The target was a bacterial thiamine-binding protein domain-containing protein.

Target sequence: MAIMDISIVPIGTNKTSVSEYLVNAIKILQEKGAKYHICPMGTVVEGEVNDLYDYARTMHEEVFCDIDVQRVVVTIKIDDRRDIHAVTMEKKVKSLGDKVRYKK

Starting minibinder sequence: GLDEAFEALLDLSYEASNDLYDYMTDAEFYEYEQTLDALRQLQFDYYMNGGELSEEEEEEILETVQEAMELVQEVKEEAAERAANN

Predicted starting complex, target first:
Amino acid sequence: MAIMDISIVPIGTNKTSVSEYLVNAIKILQEKGAKYHICPMGTVVEGEVNDLYDYARTMHEEVFCDIDVQRVVVTIKIDDRRDIHAVTMEKKVKSLGDKVRYKK
Amino acid sequence: GLDEAFEALLDLSYEASNDLYDYMTDAEFYEYEQTLDALRQLQFDYYMNGGELSEEEEEEILETVQEAMELVQEVKEEAAERAANN
Repeated sequence: MAIMDISIVPIGTNKTSVSEYLVNAIKILQEKGAKYHICPMGTVVEGEVNDLYDYARTMHEEVFCDIDVQRVVVTIKIDDRRDIHAVTMEKKVKSLGDKVRYKK
Repeated sequence: GLDEAFEALLDLSYEASNDLYDYMTDAEFYEYEQTLDALRQLQFDYYMNGGELSEEEEEEILETVQEAMELVQEVKEEAAERAANN
């Protein structure tokens, strides 16, 4: 079990709202039944390492489904801790998804 | 407290719109992303610590957000100057 923090930022885009494809990237996590928390600086996802890489790749590619997007910066951090018991990682972390400002 | 730190991060998100990235120079982008990486690390540490931040970590978030806000304002001013000179 591992934890990923992923931040996706489109660059050099047109006037198209960023929020549409960010929402679609999050829908990928929902459809795959991933455990995630939307945070101000990115999205934290828990899962198997192979699944985390699949999520990141799919979310990254989803951004380019908008033809106006020509450049994106994706920041990915994966912490795969197999040296300790994972009990402390089961604590509930407050998700800020209900407070996401990009929904207009 | 934790709520204050998260509100500061949300305030930064509202100030740093997607359009800002469109107008940044490479140097501005690099400096801003380094500041954001520090905040992303603190957010990640919050999650890894089971939803707890030390008082020092909360203060670091608030200070780093202030630094980021100053960069955002500077970029907006310089971008406007570049547009006016074209």

All structures and effects on binding described here were predicted by computation, not measured.

## Mutant 1

The swaps Tyr14Phe/Ile61Thr were predicted to stabilize binding relative to the starting design. In the binder's first helix, Tyr14 had made no steady contact, whereas Phe14 packed against target Pro10, Lys15, Thr16, Ser17, Val18 and Tyr21. The pose shifted, and binder Asn18 gained hydrogen bonds to the backbone of target Gly12. Losing the hydroxyl may have let the ring settle into this partly nonpolar patch, although the swap was not tested alone. Position 61, in the third helix, made no steady contact before or after. This mutant became the running best.

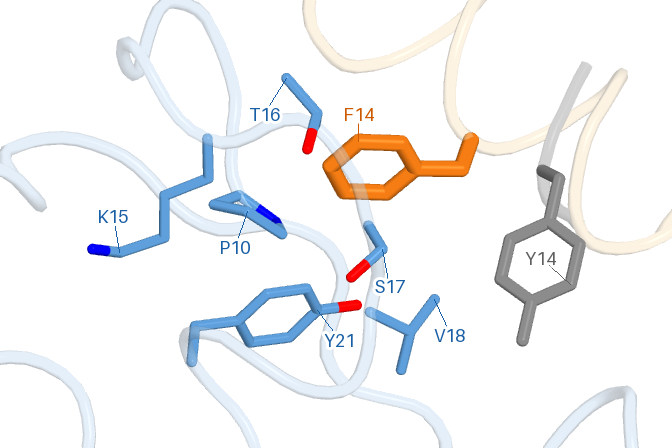
Tyr14Phe beside target Pro10, Val18 and Tyr21, with the old binder laid onto the new pose (old side chain gray, new one orange, target residues blue). Only one of the repeated predictions is pictured each time, with dashes for its possible hydrogen bonds; some don't hold up in repeat predictions, and the text doesn't count them.

## Mutant 2

The predicted consequence of Glu7Asp/Phe14Tyr for complex formation was a loss, and no reliable pose emerged. Binder Glu7 had only grazed target Pro40, while Phe14 had been extensively packed. The restored hydroxyl, which is costly to bury without a partner, was therefore the likelier cause.

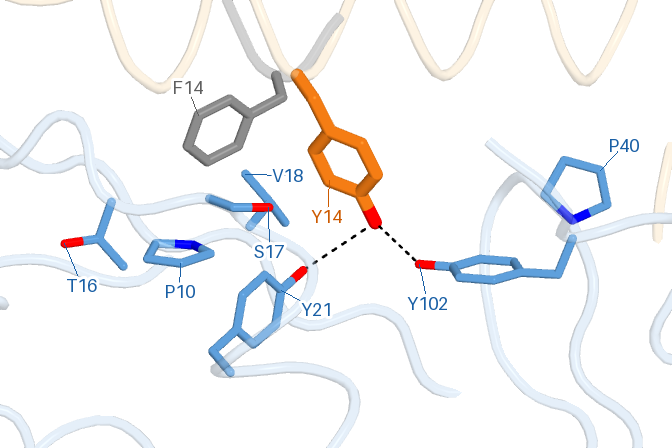
Phe14Tyr with target Pro10, Val18 and Tyr21.

## Mutant 3

For Phe44Thr/Tyr47Pro, predicted binding to the target was much lower, and the complex could not be modelled with confidence. In the binder's second helix, Phe44 had rested on target strand residues Ile3 and Asp5, and Tyr47 had brushed target His37. Threonine covers far less surface than phenylalanine, and proline disrupts helices, so either could have been responsible.

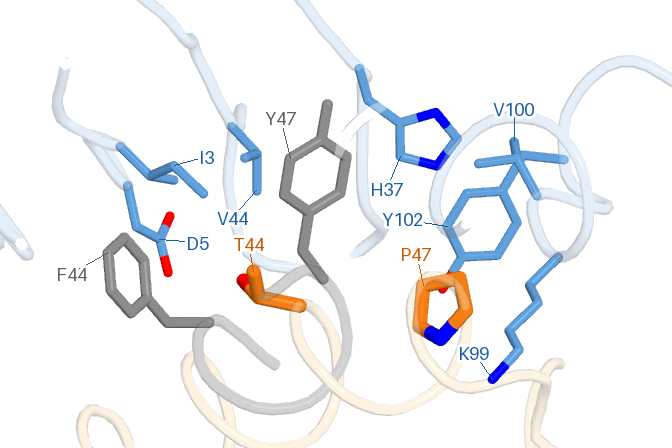
Phe44Thr/Tyr47Pro with target Ile3, Asp5, His37 and Val44.

## Mutant 4

The change Asp22Glu/Gln43Met was predicted to be strongly destabilizing for binding and left the pose uncertain. Binder Asp22 had formed a salt bridge with target Arg71. Binder Gln43 had lain against target Cys39 and Met41, hydrogen-bonding to the latter's backbone. Methionine lacks an equivalent polar tip, while glutamate keeps aspartate's charge but may have placed it poorly.

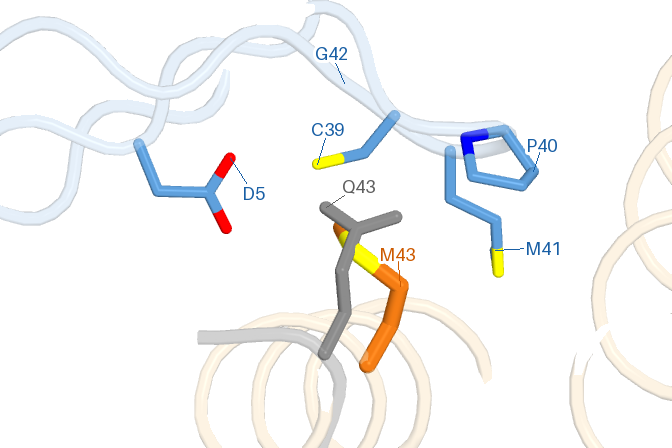
Gln43Met with target Cys39, Pro40, Met41 and Gly42.

## Mutant 5

With Asn18Met/Tyr21His/Tyr47Phe, the computed effect on complex formation was a loss, with no dependable pose. Binder Asn18 had hydrogen-bonded to the target loop at Gly12, Thr13 and Lys15, and binder Tyr21 had packed on target Ile11, Arg71 and Val73. Removing the amide and shrinking the ring plausibly mattered more than altering binder Tyr47, which had scarcely reached target His37.

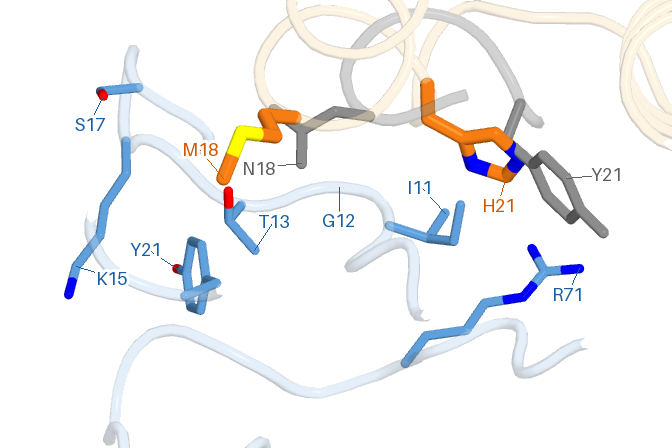
Asn18Met/Tyr21His with target Ile11, Gly12, Thr13 and Arg71.

## Mutant 6

For Leu9Glu/Phe14Trp/Asn49Arg, predicted binding was much lower, and the binder could not be placed reliably. Glutamate put a charge where binder Leu9 had met the nonpolar side chain of target Met41, and tryptophan may have been too large for the site Phe14 occupied. Binder Asn49 had had no steady partner.

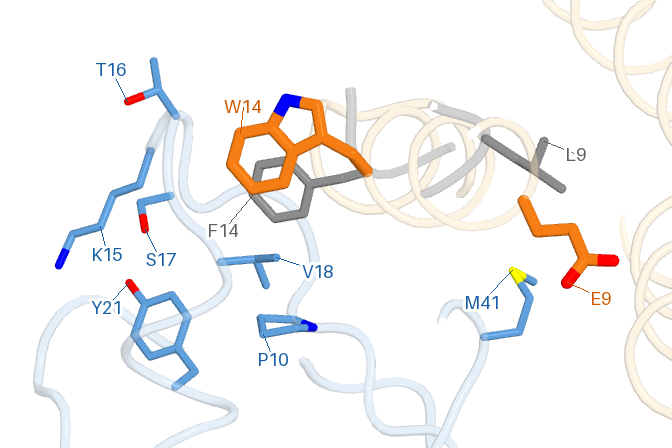
Leu9Glu/Phe14Trp with target Met41, Pro10, Val18 and Tyr21.

## Mutant 7

The swaps Leu9Phe/Phe44His/Asn49Asp were predicted to destabilize binding greatly, and no trustworthy pose was found. A rigid ring at binder position 9 may have crowded target Met41. Histidine offered a smaller, more polar face to target Ile3 than Phe44 had, and Asp49 added charge at a position with no steady contact. These effects could not be separated.

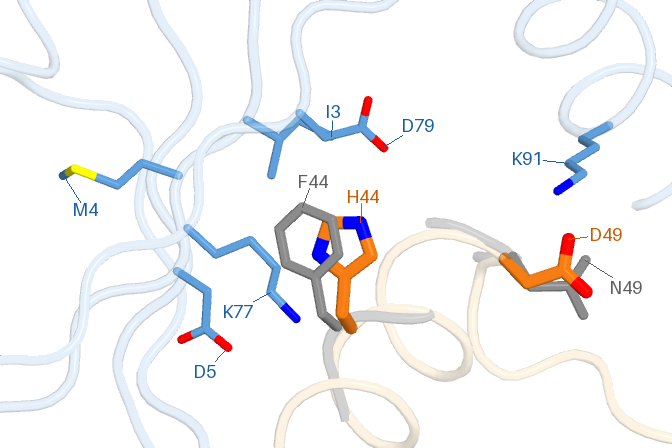
Phe44His/Asn49Asp, laid onto the earlier pose, with target Ile3, Asp5, Lys77 and Asp79.

## Mutant 8

The predicted consequence of Phe14Asn/Gln43Trp was a large loss in complex formation, with the pose unresolved. Asparagine removed the binder's ring from the patch around target Pro10 and Val18. Tryptophan put a bulky ring where the slender Gln43 had reached the backbone of target Met41. Both swaps probably spoiled a close fit.

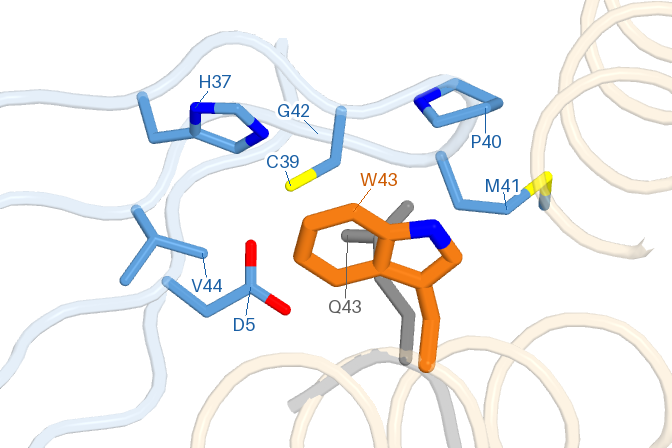
Gln43Trp, laid onto the earlier pose, with target Cys39, Pro40 and Met41.

## Mutant 9

For Leu10Ser/Asn86Ser, predicted binding to the target was higher. Binder Leu10 had packed on target Val18 and Pro40. Ser10 gave up Val18 but stayed against Pro40 and hydrogen-bonded to its backbone, suggesting that a donor suited this spot better than a purely nonpolar group. Position 86, at the binder's C-terminus, made no steady contact in either form. Both swaps were carried into the running best.

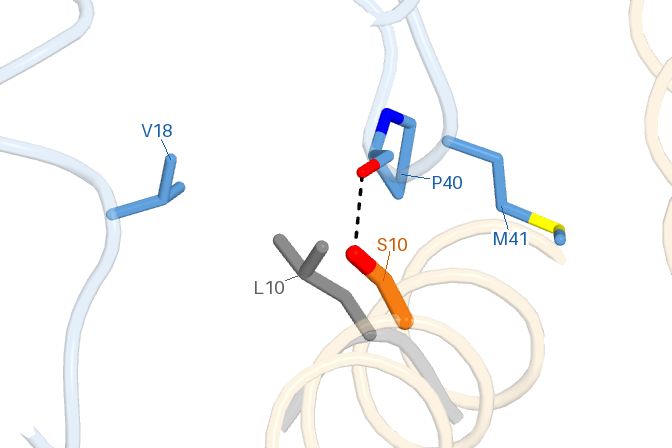
Leu10Ser with target Val18, Pro40 and Met41.

## Mutant 10

The change Phe6Asn/Tyr47Met was predicted to be strongly destabilizing for binding, and no convincing pose remained. Binder Phe6 had covered target Pro40. In the running best, binder Tyr47 now packed on target His37 and Val44 and hydrogen-bonded to target Glu46. Each swap removed an aromatic face, which probably cost packing at both sites.

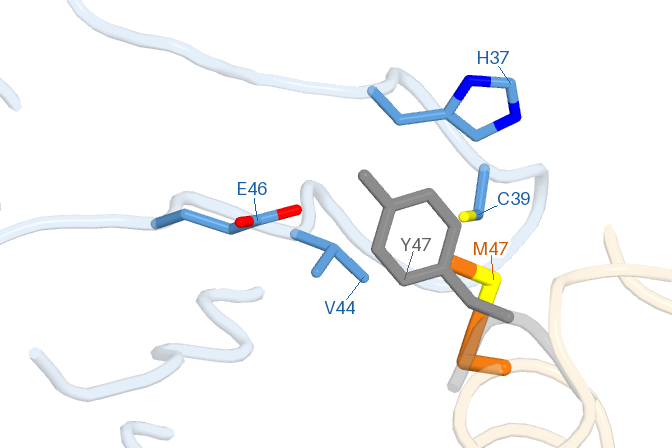
Tyr47Met, laid onto the earlier pose, with target His37, Val44 and Glu46.

## Mutant 11

With Glu7Gln/Asp19Val/Gln41Asp, the computed effect on complex formation was a loss. Binder Gln7 kept the contact with target Pro40, and Val19 lost only a faint one with target Asn14. Binder Asp41 turned a hydrogen bond with target Lys77 into a salt bridge. Elsewhere, however, binder Asp22 lost its salt bridge to target Arg71, and binder Phe44 left target Asp79. The new charge pair apparently did not compensate.

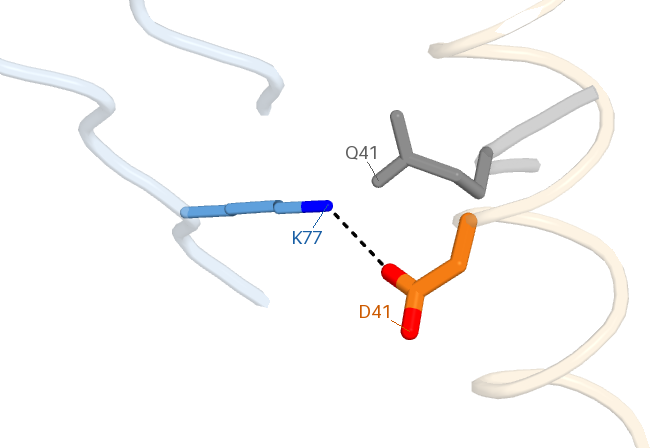
Gln41Asp with target Lys77.

## Mutant 12

For Glu7Met/Leu9Met/Asp19Trp/Arg40Lys, predicted binding was lower. The methionines preserved contacts with target Pro40 and Met41, respectively, while Trp19 only skimmed the target loop. Binder Lys40 stayed on target Met41 and gained a hydrogen bond to target Ser7, but lacked the arginine's packing on target Thr75. Binder Tyr21 also lost target Ile11, and binder Tyr47 moved from target Val44 to Pro40. No single cause stood out.

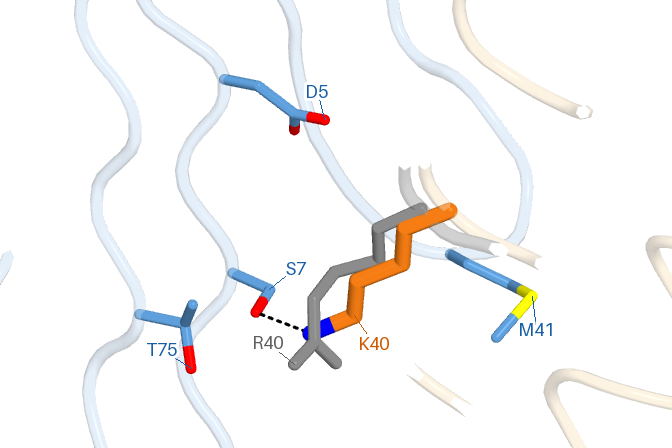
Arg40Lys with target Ser7, Met41 and Thr75.

## Mutant 13

The swaps Ser10His/Asp19Lys/Gln43Glu/Tyr47Trp were predicted to stabilize binding. Binder His10 kept the hydrogen bond to the backbone of target Pro40 and added packing on target Met41. The longer Lys19 reached the backbone of target Thr13. Binder Glu43, similar in shape to glutamine, retained the earlier contacts and added target Pro40. Binder Trp47 stayed on target His37 but traded Val44 and Glu46 for Cys39. Closer coverage of the target's Pro40–Met41 loop may have helped, though no swap could be credited alone. All four entered the running best.

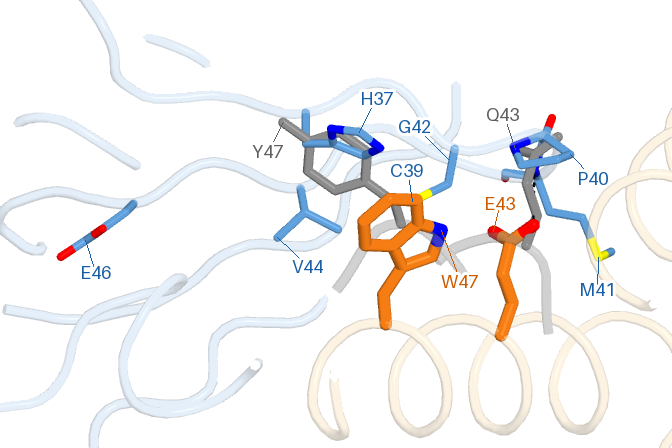
Gln43Glu/Tyr47Trp with target His37, Cys39, Pro40 and Met41.

## Mutant 14

The predicted consequence of Ser17Leu/Met48Lys for complex formation was a large loss. Binder Leu17 packed on target Val9 and Val73, where serine had only grazed Val9 and Ile11. Lys48 lost the methionine's contact with target Ile3. The pose shifted, forming new contacts along the binder's second helix but separating binder Phe6, Leu39 and Phe44 from target Pro40, Met41 and Asp5, respectively. The bulkier leucine may have pushed the binder out of position.

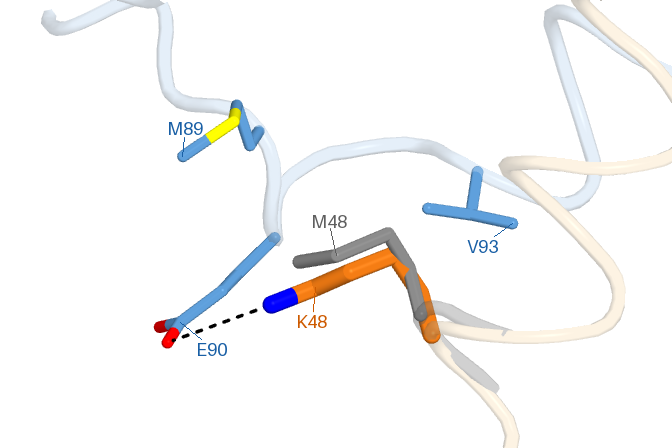
Met48Lys with target Met89, Glu90 and Val93, the old binder laid onto the new pose.

## Mutant 15

For Ser17Leu/Gln41Asp/Trp47Tyr, predicted binding was much lower. Binder Leu17 met target Ile11, Asp41 formed a salt bridge with target Lys77, and Tyr47 kept target Cys39 but left His37 for Leu96 and Val100. The pose shifted again. Binder Phe14 lost target Val9 and Pro10, and binder Asn18 lost its main-chain pairing with target Gly12. A second shift with Leu17 suggested that this position had little room.

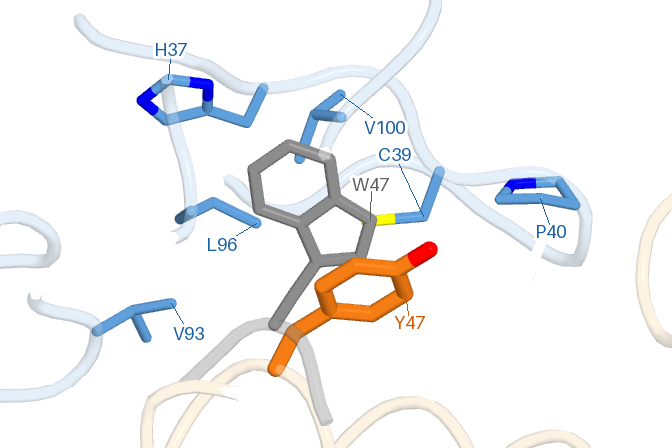
Trp47Tyr with target His37, Cys39, Leu96 and Val100.

## Mutant 16

The change Glu33Met/Met48Lys was predicted to be strongly destabilizing for binding. Binder position 33, previously without a steady partner, now packed on target Val9 and Val73, and Lys48 exchanged target Ile3 for a salt bridge with target Asp79. Binder Arg40 gained hydrogen bonds, but binder Lys19, Tyr21 and Leu39 lost target Thr13, Val73 and Met41, respectively. Both Lys48 mutants had thus fared poorly, hinting that nonpolar contact with Ile3 mattered.

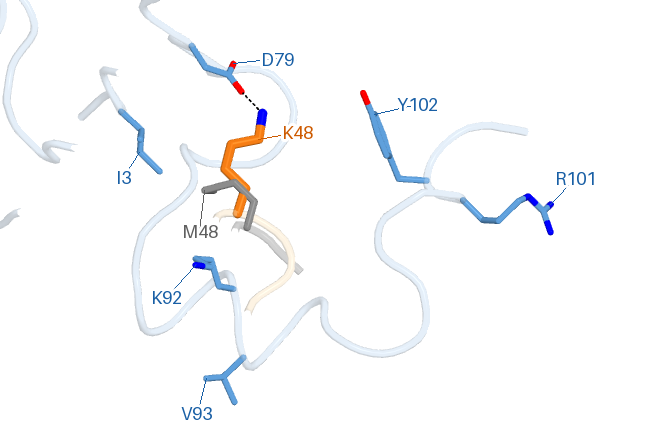
Met48Lys with target Ile3 and Asp79.

## Mutant 17

With Leu9Pro/Tyr21Leu, the computed effect on complex formation was a large loss, and no pose could be assigned confidently. Proline probably distorted the binder's first helix where Leu9 had touched target Met41. Leucine was unlikely to span target Ile11, Arg71 and Val73 as the tyrosine ring had.

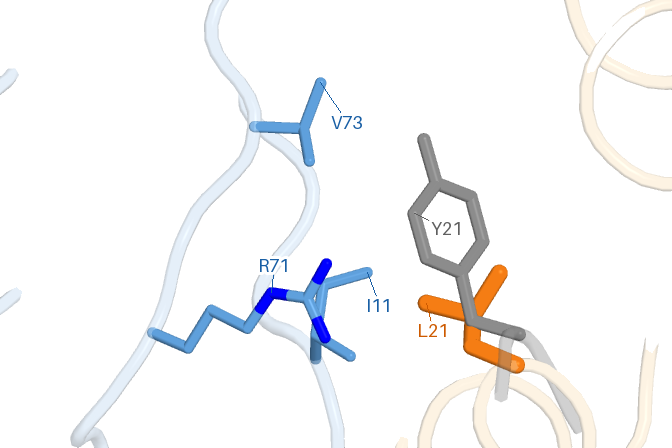
Tyr21Leu, laid onto the earlier pose, with target Ile11, Arg71 and Val73.

## Mutant 18

For Asp22Val/Glu43Phe/Glu57Asn, predicted binding was much lower, with no reliable arrangement of the chains. Valine could not form the salt bridge to target Arg71, nor could the phenylalanine side chain hydrogen-bond to the backbone of target Met41. These losses were likelier causes than the swap at binder position 57, which had made no steady contact.

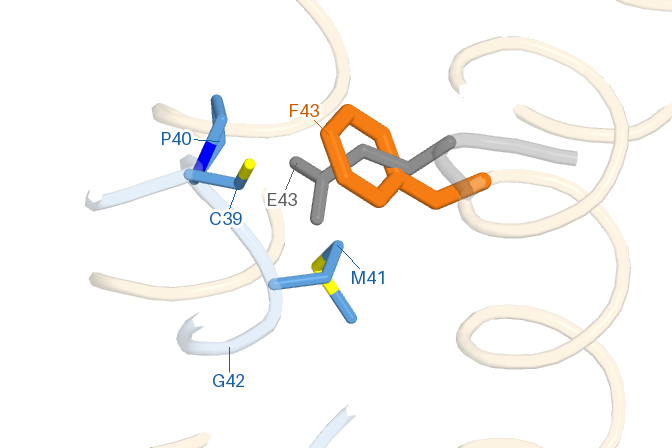
Glu43Phe with target Cys39, Pro40, Met41 and Gly42.

## Mutant 19

The swaps Glu7Gln/Leu39Met/Trp47Tyr were predicted to stabilize binding. Binder Gln7 and Met39 kept their predecessors' contacts with target Pro40 and Met41, respectively. Binder Tyr47 retained target His37 and Cys39 and regained Val44, perhaps because the smaller ring fitted better. Glu7Gln and Trp47Tyr had each appeared in a losing mutant, so their value could not be judged apart from the accompanying swaps. This mutant became the running best.

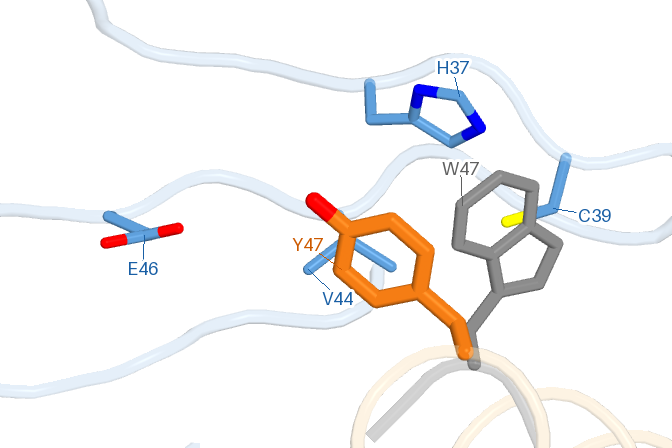
Trp47Tyr with target His37, Cys39, Val44 and Glu46.

## What the predictions favored

Mutant 19 was the best design overall, with a confidently modelled interface and far better predicted binding than the start. It carried Glu7Gln/Leu10His/Tyr14Phe/Asp19Lys/Leu39Met/Gln43Glu/Ile61Thr/Asn86Ser.

Final sequence: GLDEAFQALHDLSFEASNKLYDYMTDAEFYEYEQTLDAMRQLEFDYYMNGGELSEEEEEETLETVQEAMELVQEVKEEAAERAANS

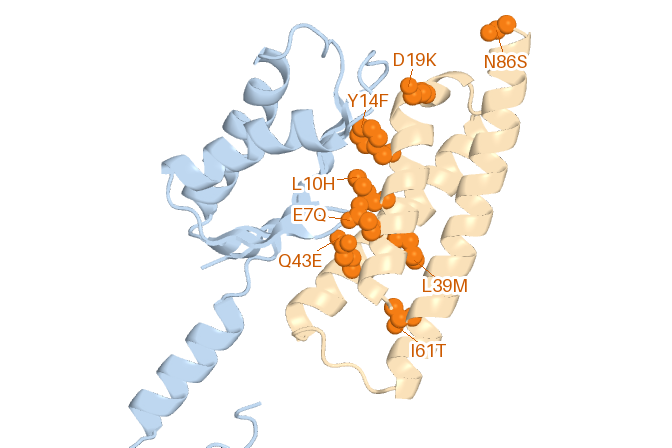
The final complex, with the target pale blue, the binder pale orange and side chains that differ from the start as orange spheres.

Because swaps always came in groups, the preferences at single positions remained inferences. Around target Pro40 and Met41, the predictions favored nonpolar side chains at binder positions 6, 9 and 39, together with polar groups that reached the target's backbone: histidine or serine at 10, and glutamate or glutamine at 43.

Further along the binder's first helix, they favored Phe14 against target Val9, Pro10 and Val18, a small residue at 17, and Asn18 hydrogen-bonded to the target loop around Gly12. Binder Tyr21 covered target Ile11, Arg71 and Val73, while binder Asp22 paired with that arginine.

On the target's strands, they favored binder Arg40 against Thr75, binder Gln41 at Lys77, binder Phe44 and Met48 over Ile3, and tyrosine or tryptophan at binder position 47 beside His37 and Cys39.

The predictions argued against prolines within the contacting helices, replacing Phe14 or Tyr21, nonpolar residues at 43, and extra bulk at 17. New salt bridges from binder positions 41 and 48 appeared only in mutants that lost established contacts and were predicted to bind less well.